# Reshaping a minibinder for a Luteitalea translational machinery protein

The surface we are looking at combined a strand, a neighbouring helix and a short proline-glycine loop, with another helix off to one side. Charged side chains lay among hydrophobic ones. It belonged to our target, a translational machinery protein from unclassified Luteitalea, possibly just one domain of it.

Here is the target: MRNHVGIWIDHKKAVIVQATDGRVTTSTLDSEVAAHPHFGGQQDGGGEKKYEERRSHDLARYYDEVLLQVKAPDGLLILGPGEAKRELLERFVRSASRGKCRVELETAGVLSDGQIAAKVKEHFSMAR

And here is the starting binder, 92 residues long: MAERYLSLFGLPAADAKQSPYEYEDERGRRRQAIEIAVEVTINGRRLYLELNIDESGERLRVWIFDLDRLVNLSADPFEDLEEALRFWRRLR

Predicted complex (target, then binder):
């Protein structure tokens, strides 16, 4: 296996770790969902509907941006707390890039970037 | 908490992973939840059982995902525990 990707993700940020032949690169991508707090002054029920539509659109864009960095992996590990990791996986499955990729999900709380990179390296060093 | 829910599914808590997390609901309010998840093999199928339980007790969501076929076994999450358990028992 040559191209391994690990992703720690929640609805606020993603940490993407590429692990290939012992070389590890890490990048971070922030969700715009957390940056748009201004529906606190809602006019009516329509304001809530617009908020939900914007949030859904922002999450979809966020997941697509994460997946742009995931190019035909041989193995994909997605870590994180809550529903974001599975939501990302569902979007990955619809992409043409999934191919023959082996996928794993793992529940994980908050981790530092270094801890995330270490978990990803360990995971794929034990893969066969 | 994991022991209580997993025993209802007939599963050992020792294999489960559990994590608290924060999310933003449909109204933009911050909520606290806990995820409980376990991978289980049933009839040769690798299944990922995921429960997301709101701290307030107001929201339960259960997903059952086939890790080999990469599909949810239902189109929507189960929001009712008895419904999720009924579906789970049919997988045997």
């Amino acid at each position: 296996m040559r191209n391994h990707v690990g992703i720690w993700i929640d609805h606020k940020k993603a940490v993407i770790v590429q692990a290939t032949d012992g070389r590890v690169t890490t990048s971070t991508l922030d969700s715009e969902v957390a940056a748009h707090p201004h529906f606190g002054g809602q006019q009516d029920g329509g304001g809530e509907k617009k908020y939900e539509e914007r949030r859904s659109h922002d999450l979809a864009r966020y997941y697509d941006e994460v997946l742009l960095q995931v190019k035909a992996p041989d193995g994909l590990l997605i870590l994180g707390p809550g529903e974001a990791k599975r939501e990302l996986l569902e979007r990955f499955v619809r992409s043409a890039s999934r191919g023959k990729c082996r996928v794993e999900l793992e529940t994980a709380g908050v981790l530092s970037d270094g801890q995330i990179a270490a978990k990803v390296k360990e995971h794929f060093s034990m893969a066969r | 908490m994991a022991e209580r829910y997993l025993s209802l599914f007939g599963l050992p808590a020792a294999d489960a992973k559990q994590s608290p997390y924060e999310y933003e609901d449909e109204r933009g309010r911050r909520r606290q939840a806990i995820e409980i998840a376990v991978e289980v093999t049933i009839n040769g199928r690798r299944l990922y059982l995921e429960l997301n339980i709101d701290e307030s007790g107001e929201r339960l969501r259960v997903w059952i995902f086939d890790l080999d076929r990469l599909v949810n076994l239902s189109a929507d999450p189960f929001e009712d525990l008895e419904e999720a358990l009924r579906f789970w028992r049919r997988l045997r």

All structures and outcomes here were computed rather than measured, so real binding may differ.

The binder covered this surface mainly with its strands. Its Lys17, Arg46 and Arg61 paired with target Glu106, Glu104 and Glu83, while its Phe65, Leu67 and Leu70 met target leucines and valines. At each step, a script made swaps in the best binder so far, which I'll call the parent.

## 1. Positions 17 and 21

Think of lysine 17 to arginine, with tyrosine 21 to histidine, as a large predicted downgrade to binding. In the parent, Lys17 formed a salt bridge with target Glu106, and Tyr21 lay against target Pro81 and Gly82. Although the swaps kept a positive charge and a ring, the variant could not be placed reliably, and it was dropped.

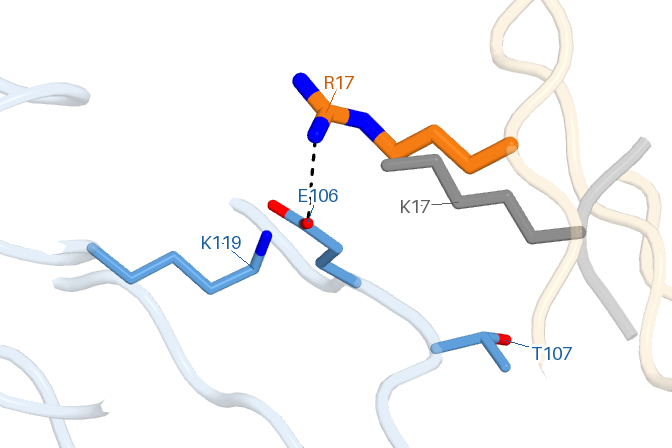
Lysine 17 to arginine, with the old side chain gray, the new one orange, and target Glu106, Thr107 and Lys119 blue. In every panel, a dashed line is a polar contact in that particular model; a bond that most other predictions lack is treated as absent in the text.

## 2. Positions 61 and 70

Under arginine 61 to lysine and leucine 70 to threonine, modelled binding was far worse. Binder Arg61 had paired with target Glu83, and Leu70 had covered target Val93 and Val103. Lysine has less reach and threonine less hydrophobic surface, but without a trustworthy complex, either explanation remained a guess.

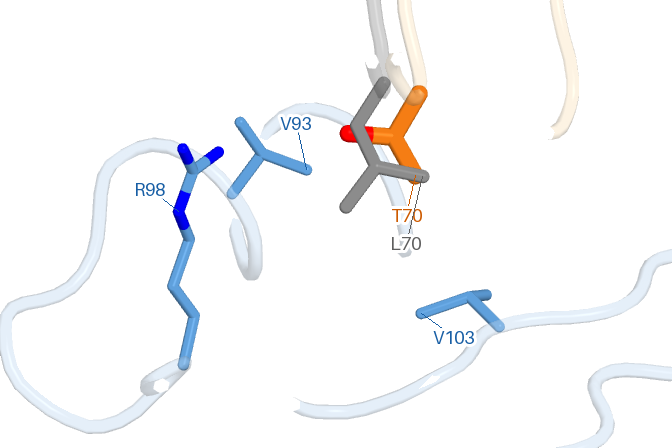
Leucine 70 to threonine, beside target Val93, Arg98 and Val103.

## 3. Positions 19 and 61

After serine 19 to threonine and arginine 61 to asparagine, the binder showed a steep loss in predicted affinity, and its placement became uncertain. The parent's Ser19 only grazed the target, around Pro81 and Thr107. Short, neutral asparagine could not reproduce the salt bridge to target Glu83, which may have mattered.

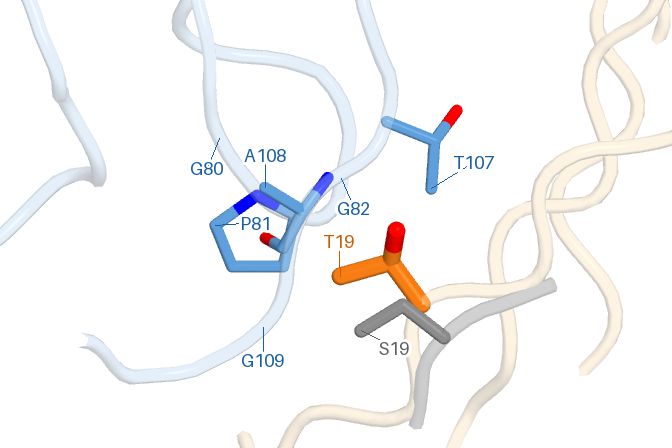
Serine 19 to threonine, overlaid on the parent's pose near target Pro81, Thr107 and Ala108.

## 4. Positions 27 and 61

The model's output for arginine 27 to alanine and arginine 61 to tyrosine was severely impaired binding. These arginines had paired with target Glu48 and Glu83, respectively. No dependable arrangement emerged, perhaps because both acidic sites lost a positive partner.

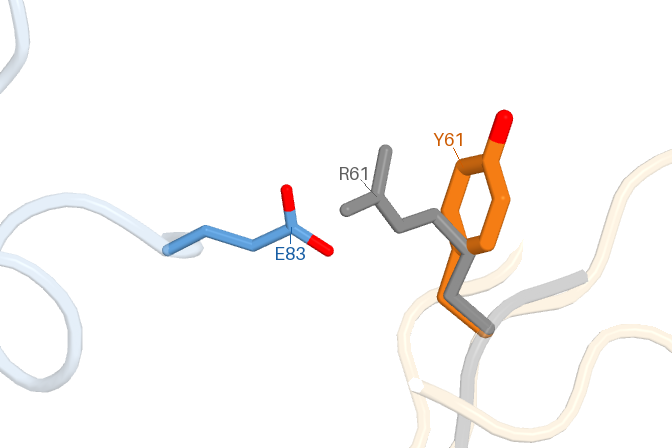
Arginine 61 to tyrosine, overlaid on the parent's pose beside target Glu83.

## 5. Positions 17 and 46

Think of lysine 17 to leucine, with arginine 46 to proline, as a downgrade in expected binding. The leucine rested on target Thr107, but the salt bridges to target Glu106 and Glu104 disappeared. Proline made no lasting contact and, lacking a backbone amide hydrogen, may have disturbed its strand. The starting design remained the parent.

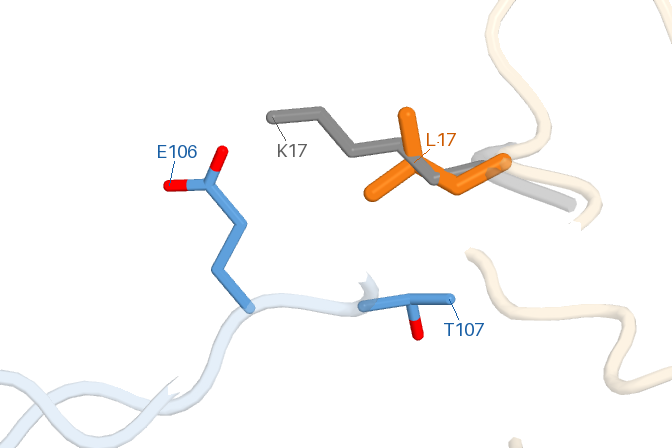
Lysine 17 to leucine, beside target Glu106 and Thr107.

## 6. Positions 30 and 85

Under arginine 30 to glutamate and leucine 85 to valine, predicted binding was better. Neither position had touched the target consistently. Now binder Glu30 brushed target Lys12, plausibly a better charge match, while binder Val85 stayed out of contact. Elsewhere, binder Glu24 gained a salt bridge to target Arg55, and Phe65 settled against target Arg86. Neither swap could be credited alone, and both went into the new parent.

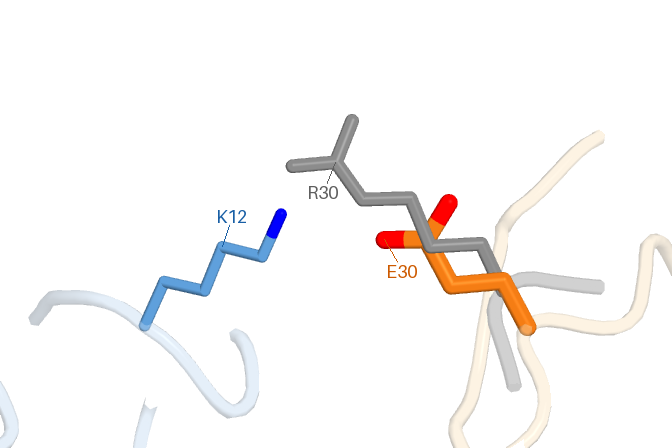
Arginine 30 to glutamate, near target Lys12.

## 7. Positions 21 and 61

After tyrosine 21 to tryptophan and arginine 61 to phenylalanine, computed affinity fell far below the parent's, with no convincing complex to inspect. Tryptophan may have been too bulky for tyrosine's place against target Pro81 and Gly82, and phenylalanine offered no charge to target Glu83.

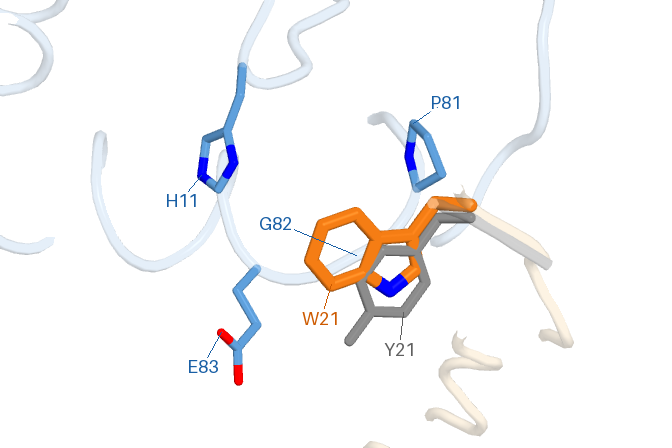
Tyrosine 21 to tryptophan, overlaid on the parent's pose near target His11, Pro81, Gly82 and Glu83.

## 8. Positions 19 and 61

For serine 19 to asparagine and arginine 61 to phenylalanine, the model returned greatly impaired binding. It could not settle where the binder sat. A larger residue near target Pro81 might have crowded the loop, while a nonpolar ring again replaced a partner of target Glu83.

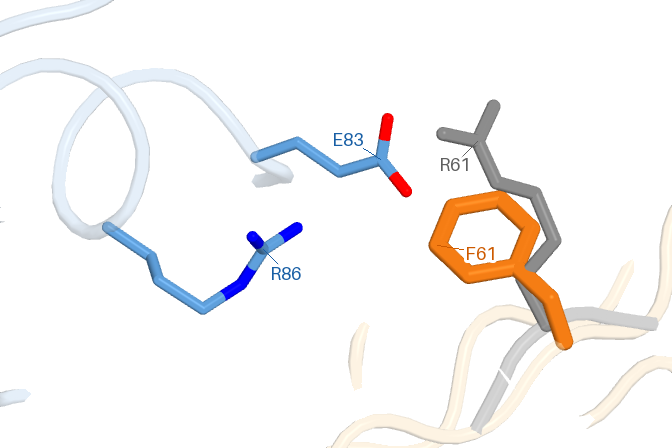
Arginine 61 to phenylalanine, overlaid on the parent's pose beside target Glu83 and Arg86.

## 9. Positions 17 and 39

Think of lysine 17 to tyrosine, with glutamate 39 to leucine, as a predicted downgrade. Tyrosine lay against target Thr107 and Ala108 and hydrogen-bonded to the backbone of Gly109, but gave up the salt bridge to Glu106. Leucine removed a negative charge near target Glu104 without making a contact of its own. Binder Arg46 and Asn52 also lost hydrogen bonds. The gains apparently did not cover the losses, and the parent stayed.

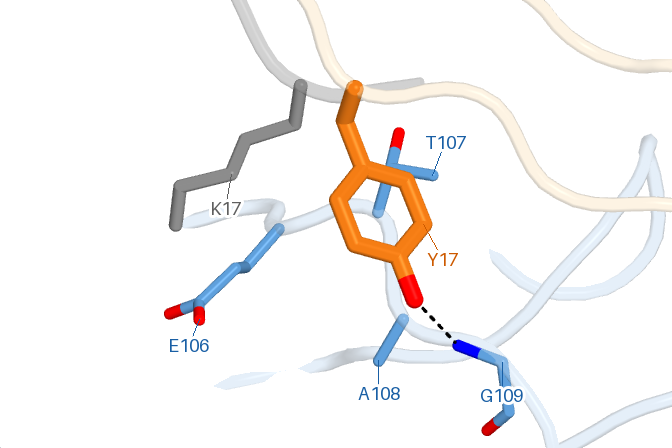
Lysine 17 to tyrosine, beside target Glu106, Thr107, Ala108 and Gly109.

## 10. Positions 19 and 61

Under serine 19 to isoleucine and arginine 61 to tyrosine, expected binding was much worse, and the geometry was too uncertain to read. Isoleucine added bulk where serine had skimmed the target. Tyrosine can donate a hydrogen bond, but was probably a poor substitute for a positive charge facing target Glu83.

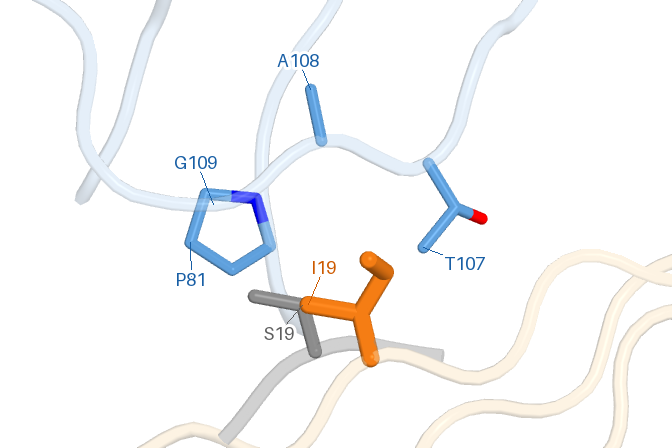
Serine 19 to isoleucine, near target Pro81, Thr107, Ala108 and Gly109.

## 11. Positions 50 and 65

After glutamate 50 to serine and phenylalanine 65 to valine, the binder showed a gain in predicted affinity. Its Glu50 had paired with target Arg86, but also sat near the negative target Glu83. Serine gave up both interactions. Binder Phe65 had leaned on target Arg86 and Leu89, which valine touched only lightly.

So the design improved while shedding contacts. Relief of repulsion is one possible reason, though the swaps were not tested apart. Both were carried forward.

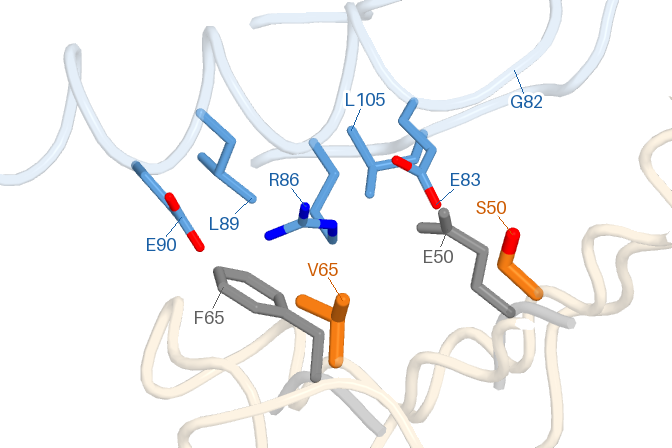
Phenylalanine 65 to valine and glutamate 50 to serine, near target Glu83, Arg86, Leu89 and Leu105.

## 12. Positions 37, 48 and 61

The model's output for alanine 37 to isoleucine, tyrosine 48 to leucine and arginine 61 to leucine was sharply impaired binding, with no reliable placement. Binder Tyr48 had rested on target Lys85 and Leu105 and hydrogen-bonded to Thr107, which binder Ala37 just reached. Plain hydrocarbon side chains could supply neither that bond nor the salt bridge to target Glu83, a likely cost.

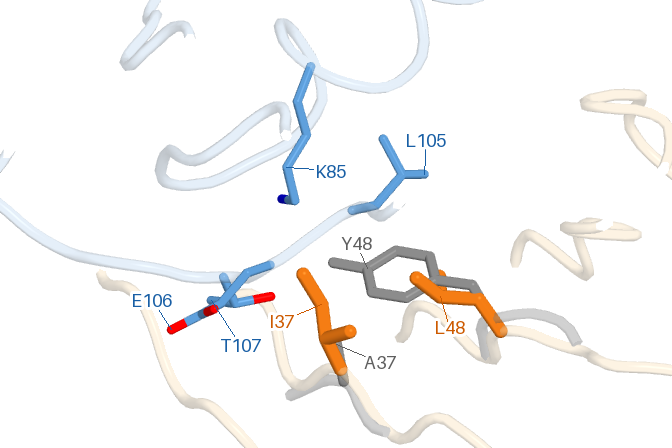
Tyrosine 48 to leucine and alanine 37 to isoleucine, overlaid on the parent's pose near target Lys85, Leu105 and Thr107.

## 13. Positions 20, 39 and 92

Think of proline 20 to threonine, glutamate 39 to threonine and arginine 92 to glutamine as an upgrade to modelled binding. Binder Thr39 replaced a like-charge encounter with a hydrogen bond to target Glu104, something leucine had not offered. That is a plausible explanation, though it was not isolated. Binder Thr20 grazed target Pro81 as proline had, binder Gln92 made no persistent contact, and Asn72 gained a hydrogen bond to target Arg86. All three swaps joined the parent.

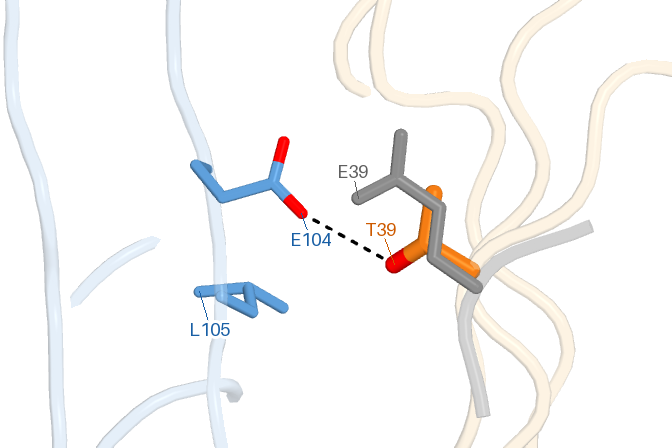
Glutamate 39 to threonine, beside target Glu104 and Leu105.

## 14. Positions 35 and 70

Under glutamate 35 to phenylalanine and leucine 70 to valine, predicted binding was far worse. The ring spread across target Pro81, Gly82, Glu83 and Thr107, but lost glutamate's salt bridge to Lys85 and hydrogen bond to Thr107. Binder Val70 kept target Val93 while trading Val103 for Leu89. The new packing seemed unable to replace what was lost.

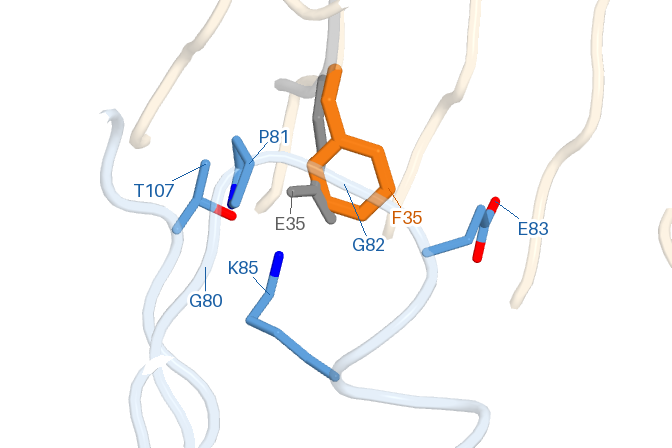
Glutamate 35 to phenylalanine, among target Pro81, Gly82, Glu83, Lys85 and Thr107.

## 15. Positions 40 and 74

After valine 40 to alanine and serine 74 to threonine, computed affinity was roughly level with the parent's. Neither position engaged the target steadily, before or after. Binder Ser19 gained a hydrogen bond to target Thr107 without evident benefit, and the swaps were not kept.

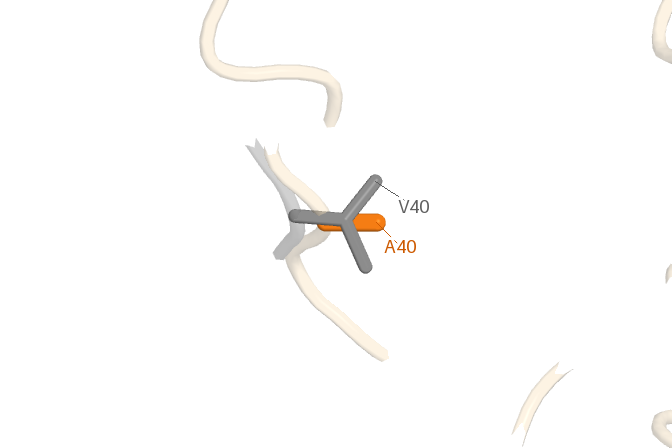
Valine 40 to alanine, with no target residue near enough to draw.

## 16. Positions 19, 35 and 59

For serine 19 to arginine, glutamate 35 to glycine and arginine 59 to proline, the model gave heavily impaired binding and no credible complex. Binder Ser19 had nestled against target Pro81, where arginine might not fit. Glycine removed the side chain that held target Lys85 and Thr107. Binder Arg59 no longer had a stable contact, but proline could have disrupted its strand.

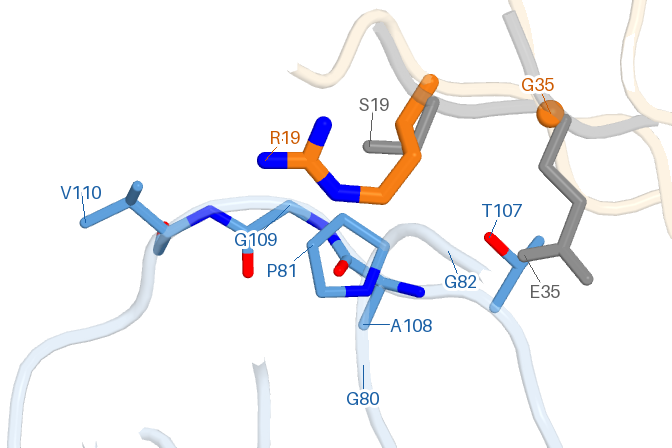
Serine 19 to arginine and glutamate 35 to glycine, overlaid on the parent's pose near target Pro81, Gly82 and Thr107.

## 17. Positions 61 and 70

Think of arginine 61 to glutamate, with leucine 70 to arginine, as a major downgrade in predicted binding. Binder Glu61 lost hold of target Glu83, as we would expect of like charges. Binder Arg70 lay along target Leu89 and Val93 and hydrogen-bonded to the backbone of Cys101, but left Val103. Either change could have contributed, and neither was kept.

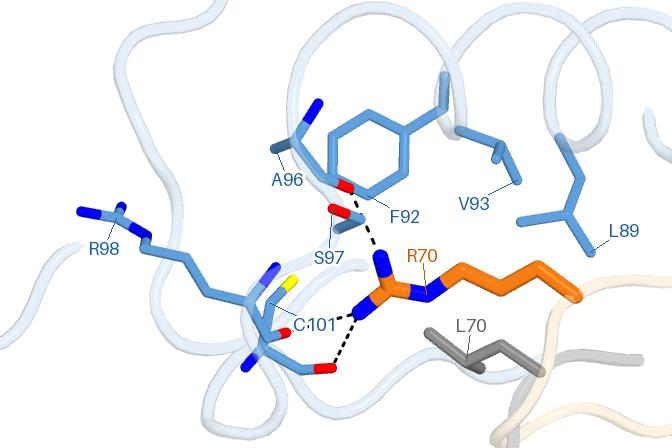
Leucine 70 to arginine, near target Leu89, Val93 and Cys101.

## 18. Positions 51 and 71

Under leucine 51 to isoleucine and valine 71 to glutamate, modelled binding was essentially unaffected. Neither position made lasting contact with the target in either form. Contacts appeared elsewhere, including a salt bridge from binder Glu30 to target Lys12, but the parent was retained.

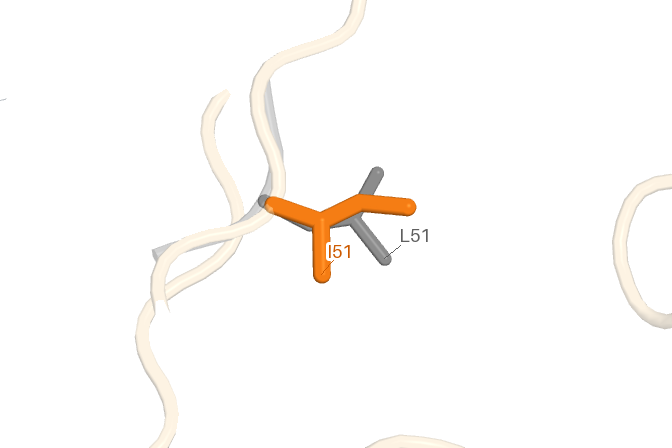
Leucine 51 to isoleucine, with no target residue close enough to show.

## What this target wanted from a binder

The best design came from step 13 and also carried the swaps of steps 6 and 11. Its interface was modelled confidently, and its predicted binding was far better than the starting design's.

Here is its sequence: MAERYLSLFGLPAADAKQSTYEYEDERGRERQAIEIAVTVTINGRRLYLSLNIDESGERLRVWIVDLDRLVNLSADPFEDLEEAVRFWRRLQ

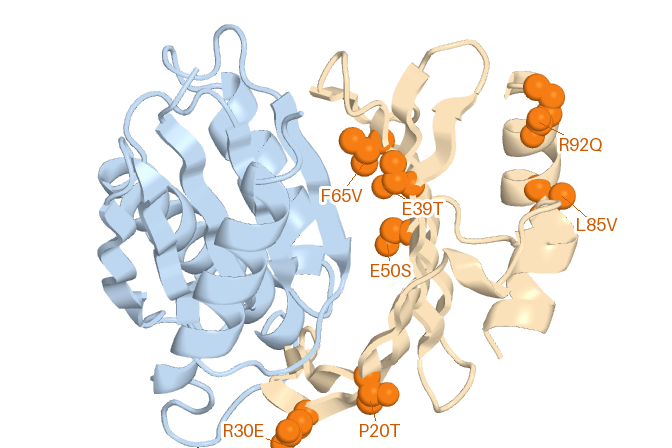
The whole final complex, with the target pale blue, the binder pale orange and the side chains that differ from the start as orange spheres.

The predictions favored positive side chains opposite the target's glutamates: binder Arg61 at Glu83, Lys17 at Glu106, Arg46 at Glu104 and Arg27 at Glu48. Every variant that replaced Arg61, even with lysine, fared far worse, although each carried other swaps too. Binder Glu35 supplied the opposite charge for target Lys85 and a hydrogen bond to Thr107.

For packing, they favored tyrosines at binder positions 21 and 48, against target Pro81 and Leu105, and leucine at 70, across target Val93 and Val103. Near target Glu104 and Glu83, the preferred designs had small, neutral, polar residues, binder Thr39 and Ser50, and valine was enough at binder position 65.

The predictions argued against putting acids beside the target's acids, against trading the salt bridges of binder Lys17, Glu35 or Arg61 for hydrophobic bulk and, more tentatively, against enlarging binder Ser19 or adding proline to the strands. Because the swaps always came in groups, these preferences were inferences about individual positions.